# Side-chain preferences of a minibinder against arsenate-mycothiol transferase ArsC1

The surface of arsenate-mycothiol transferase ArsC1 covered by this 69-residue minibinder consisted of a nonpolar helical patch and the charged residues and loops around it. The binder met it with its first two helices, the loop between them and its C-terminal tail. All structures and binding effects were computed rather than measured, and may be mistaken.

Target sequence: MPDRAPHVVFVCARNGGKSQLAAALMRHDGGGAVAVSSAGTDPGTDLNALAVASLAELGIDVGDERPKPLTDDMVRAADLVVVLGAEAHVDGDRGVVVETWFTDEPSERGIDGMERMRLVRDDIRARVGELRGRLGGAA

Starting binder sequence: SQALRRNMRQMVQVMGMARRRGWPRRTQRHFRMLFVRRALRIEARDRRKRAAGRSPDDGDDAADLNENF

Structure prediction before any mutation:
């Protein structure tokens, strides 16, 4: 048995939407089995209000989360870095395992607003569930 | 601008949803602050575009300052 929970860092460009959704869903659905953080390669100023609202619909509170930069310390501490989307890059040659998720973008088919955010959230939640299975199954 | 109008429409949608679902007043205040701060960023960007001789709507909605999420 490992001595500590695996540590996953979810990364997107702005850290206001996709990576915040993934981290919140992993924390909520995983019940502490995985240590979770999130960051951005080019962090924004605020969380995306629609993304946060989509979590609130599920009763999930993001707490005091704010967009924040991905630091070298975070990468060194991570067992896995998950990059969400094509806009961010994390160099896998630094001795950390990097995985990339190309999540759904409903705006490409004319869907916007809360409907868009729910679809993005649900896509990410399914991927988080699969990852939790891989991490829990390996233990 | 188109970006400012879009921000307002989204705020109306979320705040209406929050009221209908009975979310706590603190949660509703949090969403309002997110939309207000986004509006301020859009206004600042629009001012910079005008100062540069550009329309606030130049570059489509790429000026959505926190929407690459």
């Amino acid at each position: 048995m490992p001595d500590r929970a695996p540590h996953v860092v979810f990364v997107c460009a702005r850290n206001g939407g996709k990576s915040q959704l993934a981290a919140a869903l992993m924390r909520h659905d995983g019940g502490g089995a995985v240590a979770v953080s999130s960051a951005g390669t080019d962090p924004g100023t605020d969380l995306n209000a629609l993304a946060v609202a989509s979590l609130a619909e599920l009763g999930i509170d993001v707490g005091d989360e704010r967009p924040k930069p991905l630091t070298d310390d975070m990468v060194r501490a991570a067992d896995l870095v998950v990059v969400l989307g094509a806009e961010a890059h994390v160099d896998g040659d630094r001795g950390v395992v990097v995985e990339t998720w190309f999540t759904d973008e409903p705006s490409e088919r004319g869907i916007d607003g809360m409907e868009r955010m729910r679809l993005v959230r649900d896509d990410i939640r399914a991927r988080v569930g699969e990852l939790r299975g891989r991490l829990g199954g390996a233990a | 601008s188109q970006a400012l109008r879009r921000n307002m429409r989204q705020m109306v949608q979320v705040m209406g949803m929050a009221r209908r679902r009975g979310w706590p007043r603190r949660t509703q205040r949090h969403f309002r602050m997110l939309f207000v701060r986004r509006a301020l960023r859009i206004e600042a960007r629009d001012r910079r575009k005008r100062a540069a001789g550009r329309s606030p709507d130049d570059g489509d909605d790429a000026a959505d300052l926190n929407e690459n999420f």

Each variant carried one mutation in the binder and was compared with the baseline, the best design up to that point.

## 1. Gln13Glu

The predicted effect of Gln13Glu was stronger binding. In helix 1, glutamate lay against target Met114 just as glutamine had, so the local contact did not explain the gain. Elsewhere, binder Arg21 gained a hydrogen bond to the backbone of target Glu57, binder Asn68 bonded to target Thr45, and binder Phe69 reached target Ala51. Glu13 was carried forward.

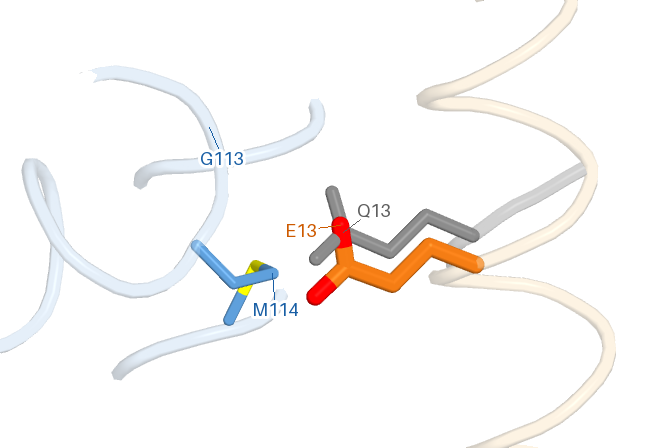
Gln13Glu is shown with the old side chain in gray, the new one in orange, and target Gly113 and Met114 in blue. Each close-up shows one of several predicted models, with close polar atoms joined by dashes; the discussion ignores those that don't recur across predictions.

## 2. Leu65Trp

The Leu65Trp variant was predicted to bind about as tightly as the baseline. Leu65, in helix 3, had hydrogen-bonded to target Arg116 through its backbone, whereas tryptophan rested against target Glu105 and Arg116. Binder Phe69 lost contact with target Ala51 and Arg116, so the large ring may only have traded one set of contacts for another. Leucine was retained.

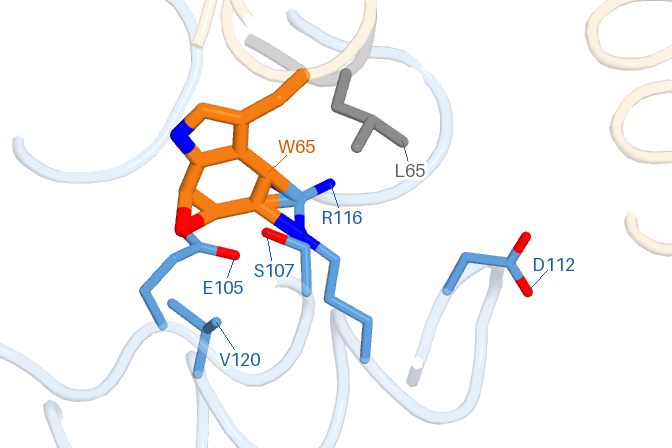
Leu65Trp is shown near target Glu105, Arg116 and Val120.

## 3. Gln10Asp

Computed affinity after Gln10Asp stood far above that of the baseline. Both side chains touched target Leu50 from helix 1, but the adjacent binder Arg9 now formed a salt bridge with target Asp112. The short, acidic aspartate may have helped orient that arginine, although such an effect would be indirect. Contact between binder Phe69 and target Ala51 was lost. Asp10 joined Glu13 in the baseline.

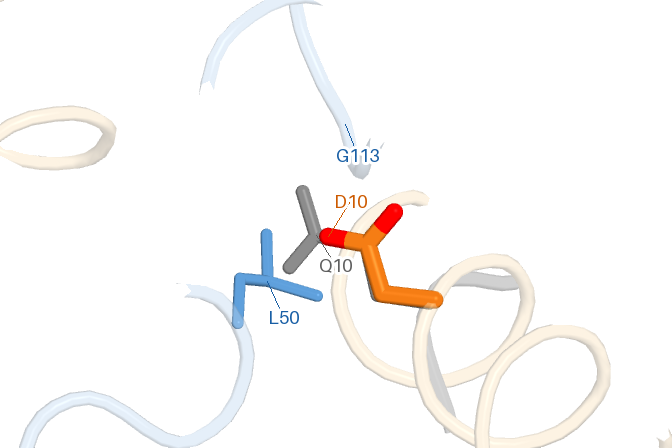
Gln10Asp is shown beside target Leu50 and Gly113.

## 4. Arg21Leu

Arg21Leu seemed to leave predicted affinity intact. The helix 1 arginine had engaged target Glu57 through a salt bridge, a hydrogen bond to its backbone and close packing, and leucine kept only the packing. Binder Met17 and Trp23 gained contact with target Met114 and Ala53, respectively. Either these compensated or the charge pair had contributed little. The mutation was not kept.

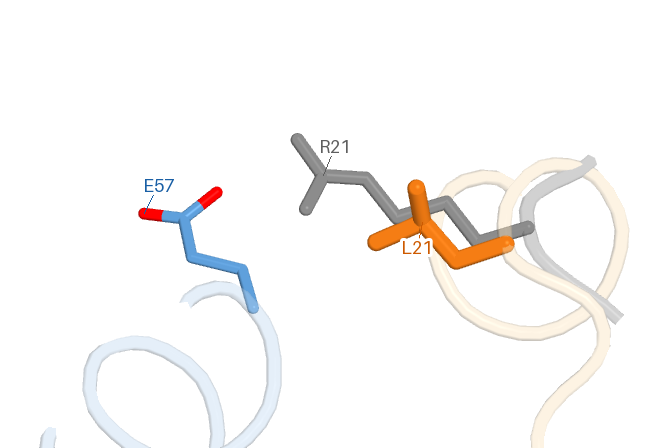
Arg21Leu is shown opposite target Glu57.

## 5. Arg21Lys

With Arg21Lys, binding was expected to become neither stronger nor weaker. Lysine preserved the positive charge but made no persistent contact with the target, and nothing was gained elsewhere. This suggested that the link to target Glu57 was dispensable, as salt bridges that compete with water often are. The baseline was unchanged.

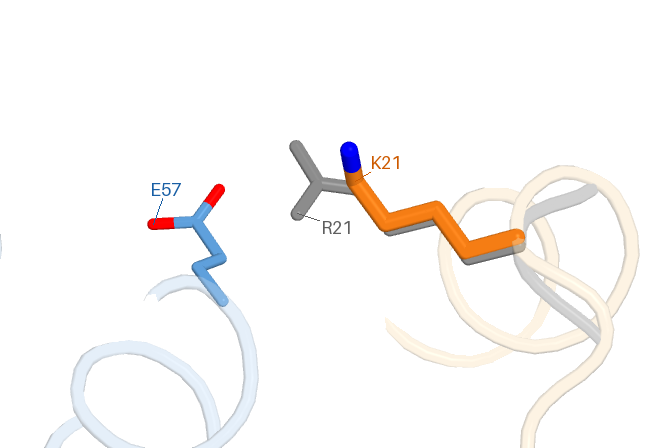
Arg21Lys is shown with target Glu57.

## 6. Phe35Leu

The Phe35Leu variant was modelled as binding less tightly than the baseline. From helix 2, the aromatic ring had spanned target Ala49 and Leu50, whereas leucine reached only Ala49. Poorer coverage of this nonpolar patch probably outweighed a new salt bridge from binder Arg6 to target Asp112 and new contact between binder Trp23 and target Ala53. Phe35 stayed.

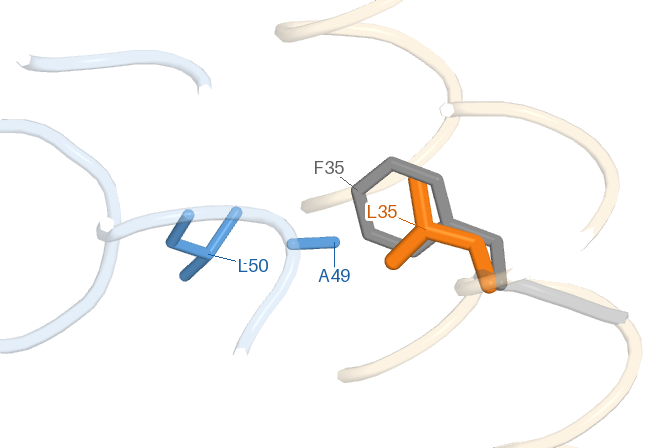
Phe35Leu is shown against target Ala49 and Leu50.

## 7. Arg21Tyr

Predicted affinity after Arg21Tyr was level with that of the baseline. Tyrosine lay against target Glu57 and hydrogen-bonded to it, without the salt bridge. Binder Met17 and Trp23 gained nonpolar contacts, while binder Val14 lost touch with target Met114. Position 21 had thus tolerated aliphatic, basic and aromatic replacements, and arginine was left in place.

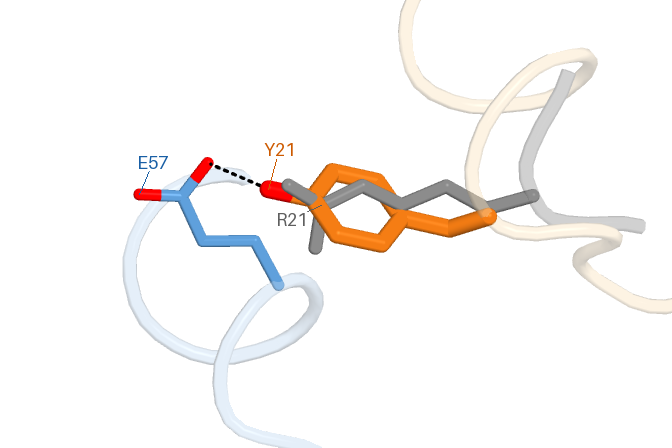
Arg21Tyr is shown next to target Glu57.

## 8. His30Arg

His30Arg appeared not to alter computed affinity. The helix 2 histidine had no stable contact with the target, while the longer arginine hydrogen-bonded to the backbone of target Gly63 and Glu65. The cost of ordering a flexible side chain, or the loss of a hydrogen bond from binder Arg41 to target Thr45, may have cancelled any benefit. The mutation was not adopted.

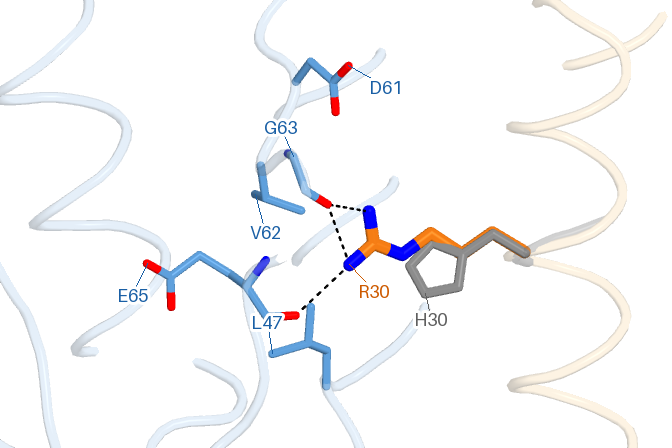
His30Arg is shown near target Asp61, Gly63 and Glu65.

## 9. His30Leu

The expected result of His30Leu was neither a gain nor a loss in binding. Leucine only grazed target Val52 and presumably buried too little surface to improve on the unengaged histidine. Together with the arginine variant, this suggested that position 30 was peripheral. Histidine was kept.

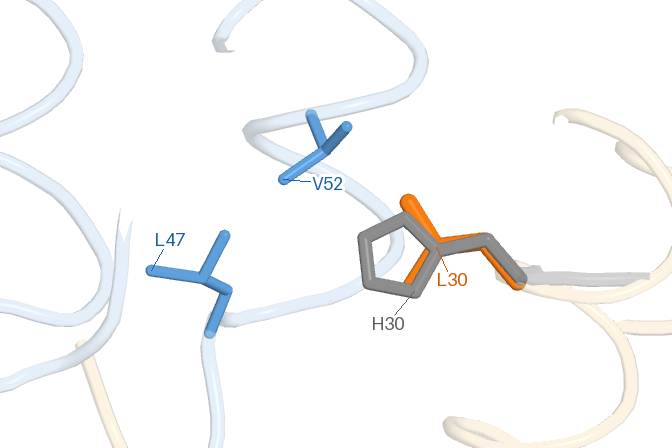
His30Leu is shown with target Leu47 and Val52.

## 10. Leu34Arg

The Leu34Arg variant was predicted to hold the target less tightly than the baseline. In helix 2, leucine had rested on target Asp46 and Ala49. Arginine formed a salt bridge with Asp46 and touched target Leu47 and Ala49, but binder Phe31 lost its packing against Ala49, as did binder Arg37 against Asp46. A long, charged side chain beside the nonpolar patch apparently cost more in disturbed neighbours than its salt bridge repaid. Leu34 was retained.

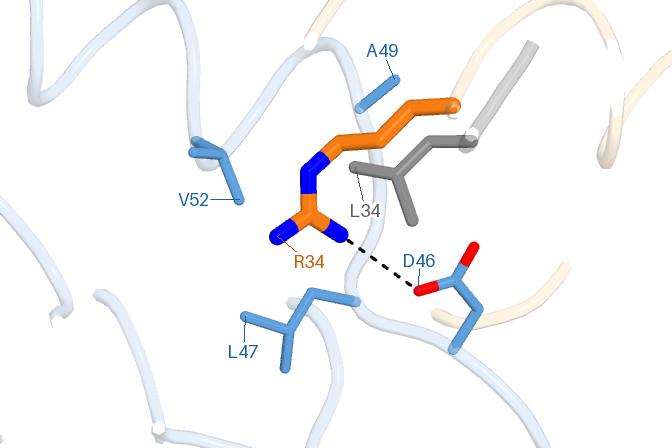
Leu34Arg is shown among target Asp46, Leu47, Ala49 and Val52.

## 11. Asn68Asp

Modelled affinity after Asn68Asp matched that of the baseline. In the tail, aspartate kept the hydrogen bond to the backbone of target Thr45 and the contact with target Asp46, but lost the bond to the Thr45 side chain and brought a like charge close to Asp46. Hydrogen bonds from binder Arg41 and Glu67 to the target also disappeared. The contacts did not explain why this carried no penalty. Asparagine stayed.

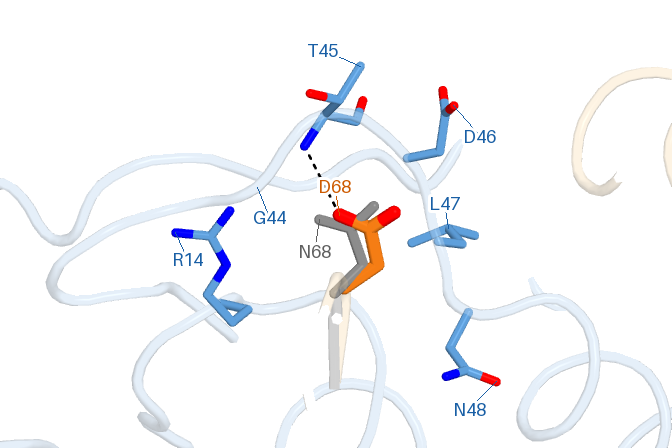
Asn68Asp is shown beside target Thr45, Asp46 and Asn48.

## 12. Leu65Asn

Leu65Asn seemed to preserve predicted affinity. Asparagine made the same backbone hydrogen bond to target Arg116 as leucine, and binder Asn68 exchanged a bond to target Thr45 for one to the backbone of target Asp46. With tryptophan also tolerated, side-chain identity appeared to matter little at position 65. The baseline was unchanged.

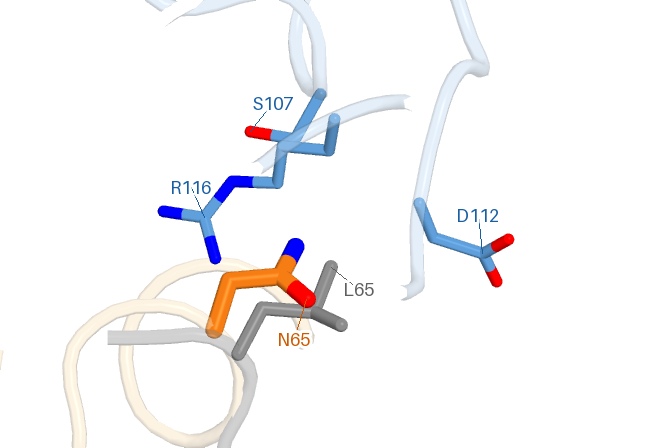
Leu65Asn is shown near target Ser107, Asp112 and Arg116.

## 13. Val14Leu

The computed effect of Val14Leu was much weaker binding. Valine, in helix 1, had touched both target Ala53 and Met114, whereas leucine touched only Ala53. Binder Glu13 also left Met114, binder Phe31 left target Ala49, and the salt bridge from binder Arg9 to target Asp112 broke. The larger side chain probably did not fit and shifted the helix, at a cost that new contact between binder Leu34 and target Val52 could not offset. Val14 was kept.

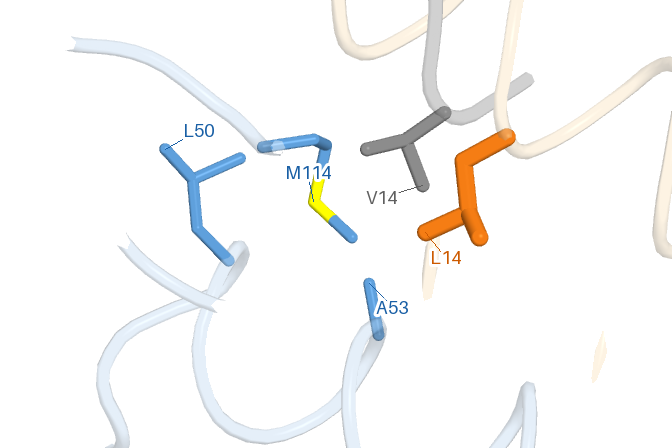
Val14Leu is shown with target Leu50, Ala53 and Met114.

## 14. Arg37Asp

The Arg37Asp variant was predicted to bind far less tightly than the baseline. The helix 2 arginine had lain against target Asp46 in a salt bridge, while aspartate made no lasting contact. Binder Arg41 lost its own salt bridge to Asp46, and both it and binder Asn68 lost hydrogen bonds to target Thr45. Charge reversal likely repelled Asp46 and loosened this polar network, despite gains elsewhere that included a salt bridge from binder Glu13 to target Arg118. Arg37 remained.

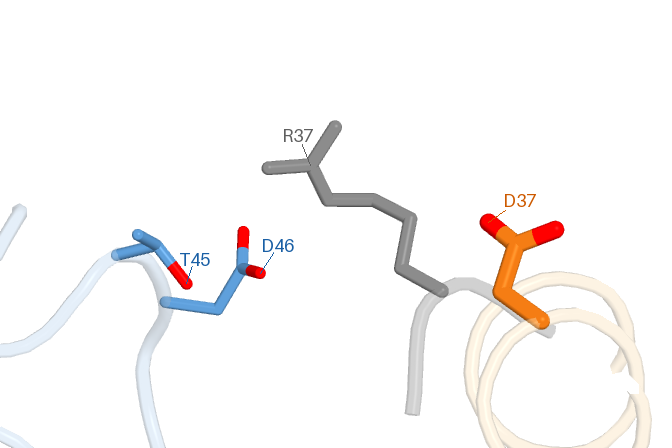
Arg37Asp is shown opposite target Thr45 and Asp46.

## 15. Met17Gln

Expected affinity after Met17Gln stood level with that of the baseline. Glutamine, similar in length to methionine, maintained the helix 1 contact with target Glu57 and added a hydrogen bond to it. Binder Glu13 paired with target Arg118, while binder Phe31 lost contact with target Ala49. The new polar interactions may have merely repaid the cost of shedding water. Methionine was retained.

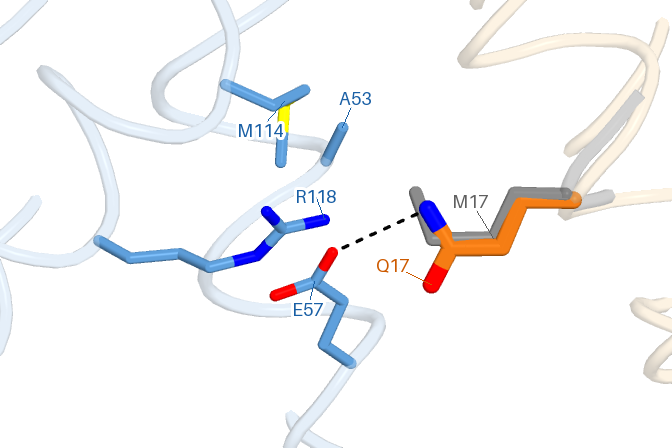
Met17Gln is shown among target Ala53, Glu57, Met114 and Arg118.

## 16. Phe31Leu

Phe31Leu appeared to enhance modelled affinity. From helix 2, leucine covered target Ala49, Val52 and Ala53, as phenylalanine had. Binder Trp23 now reached target Ala53, binder Leu34 reached target Leu47, and binder Arg26 formed a salt bridge with target Asp61. The smaller side chain may have let its neighbours settle closer, although binder Arg21 lost contacts with target Glu57 and binder Phe69 left target Asn48. Leu31 was carried forward with Asp10 and Glu13.

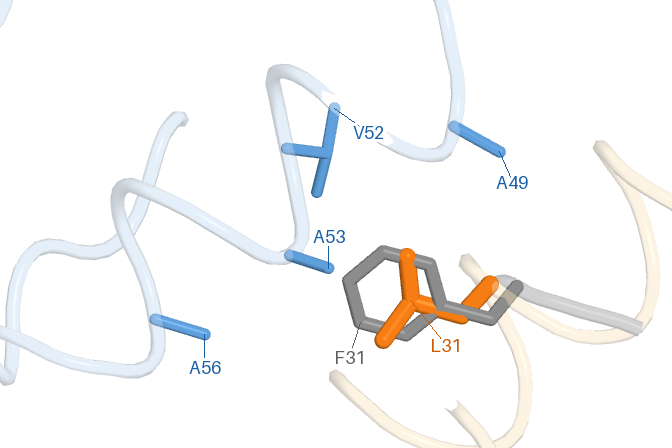
Phe31Leu is shown against target Ala49, Val52, Ala53 and Ala56.

## 17. Trp23Phe

Trp23Phe was predicted to make binding neither stronger nor weaker. In the loop after helix 1, phenylalanine kept the contacts with target Ala56 and Glu57 but no longer reached target Ala53, and some tail contacts rearranged. A smaller aromatic ring thus seemed sufficient here. Tryptophan stayed in the baseline.

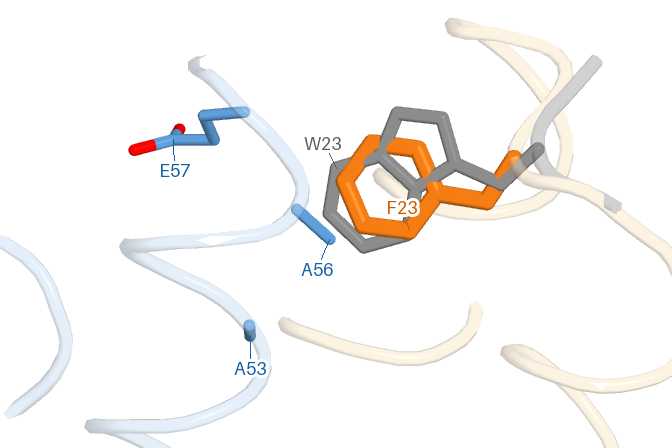
Trp23Phe is shown beside target Ala53, Ala56 and Glu57.

## 18. Arg6Asn

The Arg6Asn variant was computed to bind about as tightly as the baseline. Early in helix 1, arginine had only brushed target Asp112, and asparagine made no sustained contact, so there was probably little to lose. The mutation was not adopted.

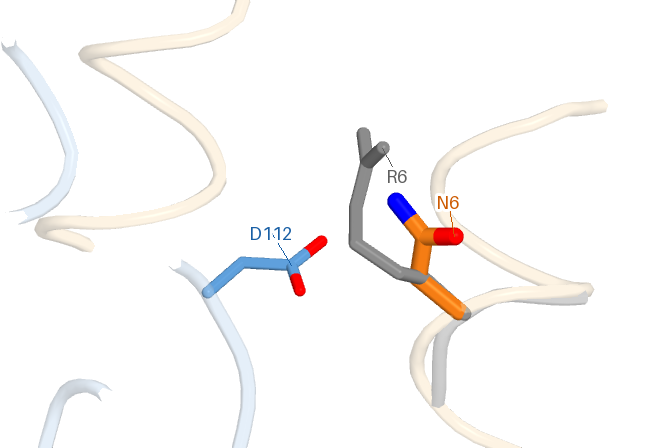
Arg6Asn is shown near target Asp112.

## The resulting design and the preferences of the target

The best design combined Gln10Asp, Gln13Glu and Phe31Leu. It was predicted to bind far better than the starting binder, and its interface was modelled with confidence.

Final binder sequence: SQALRRNMRDMVEVMGMARRRGWPRRTQRHLRMLFVRRALRIEARDRRKRAAGRSPDDGDDAADLNENF

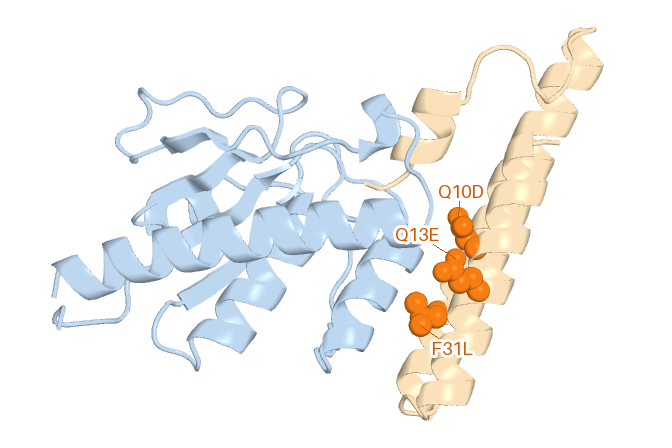
The final complex is shown with the target in pale blue, the binder in pale orange and the side chains that differ from the start as orange spheres.

The predictions favored closely sized nonpolar side chains over target Ala49, Leu50, Val52, Ala53 and Met114. On the binder, these were valine at position 14, leucine at 31 and 34, and phenylalanine at 35. Fit appeared to matter more than hydrophobicity alone, since introducing leucine helped at 31, hurt at 35 and hurt greatly at 14.

Around this patch, the predictions favored binder Arg37 facing target Asp46, accompanied by binder Arg41. They also favored aspartate at binder position 10 and glutamate at 13, although neither formed a salt bridge with the target in the final model. Binder Arg9 and Arg26 paired with target Asp112 and Asp61, and binder Phe69 lay against target Gly17, Lys18, Arg116, Met117 and Val120, but these binder positions were not varied.

The replacements tried at binder positions 6, 17, 21, 23, 30, 65 and 68 made little predicted difference, even when they added hydrogen bonds. The changes that the predictions argued against were extra bulk at 14, an acidic residue at 37, a long charged side chain at 34 and a smaller side chain at 35.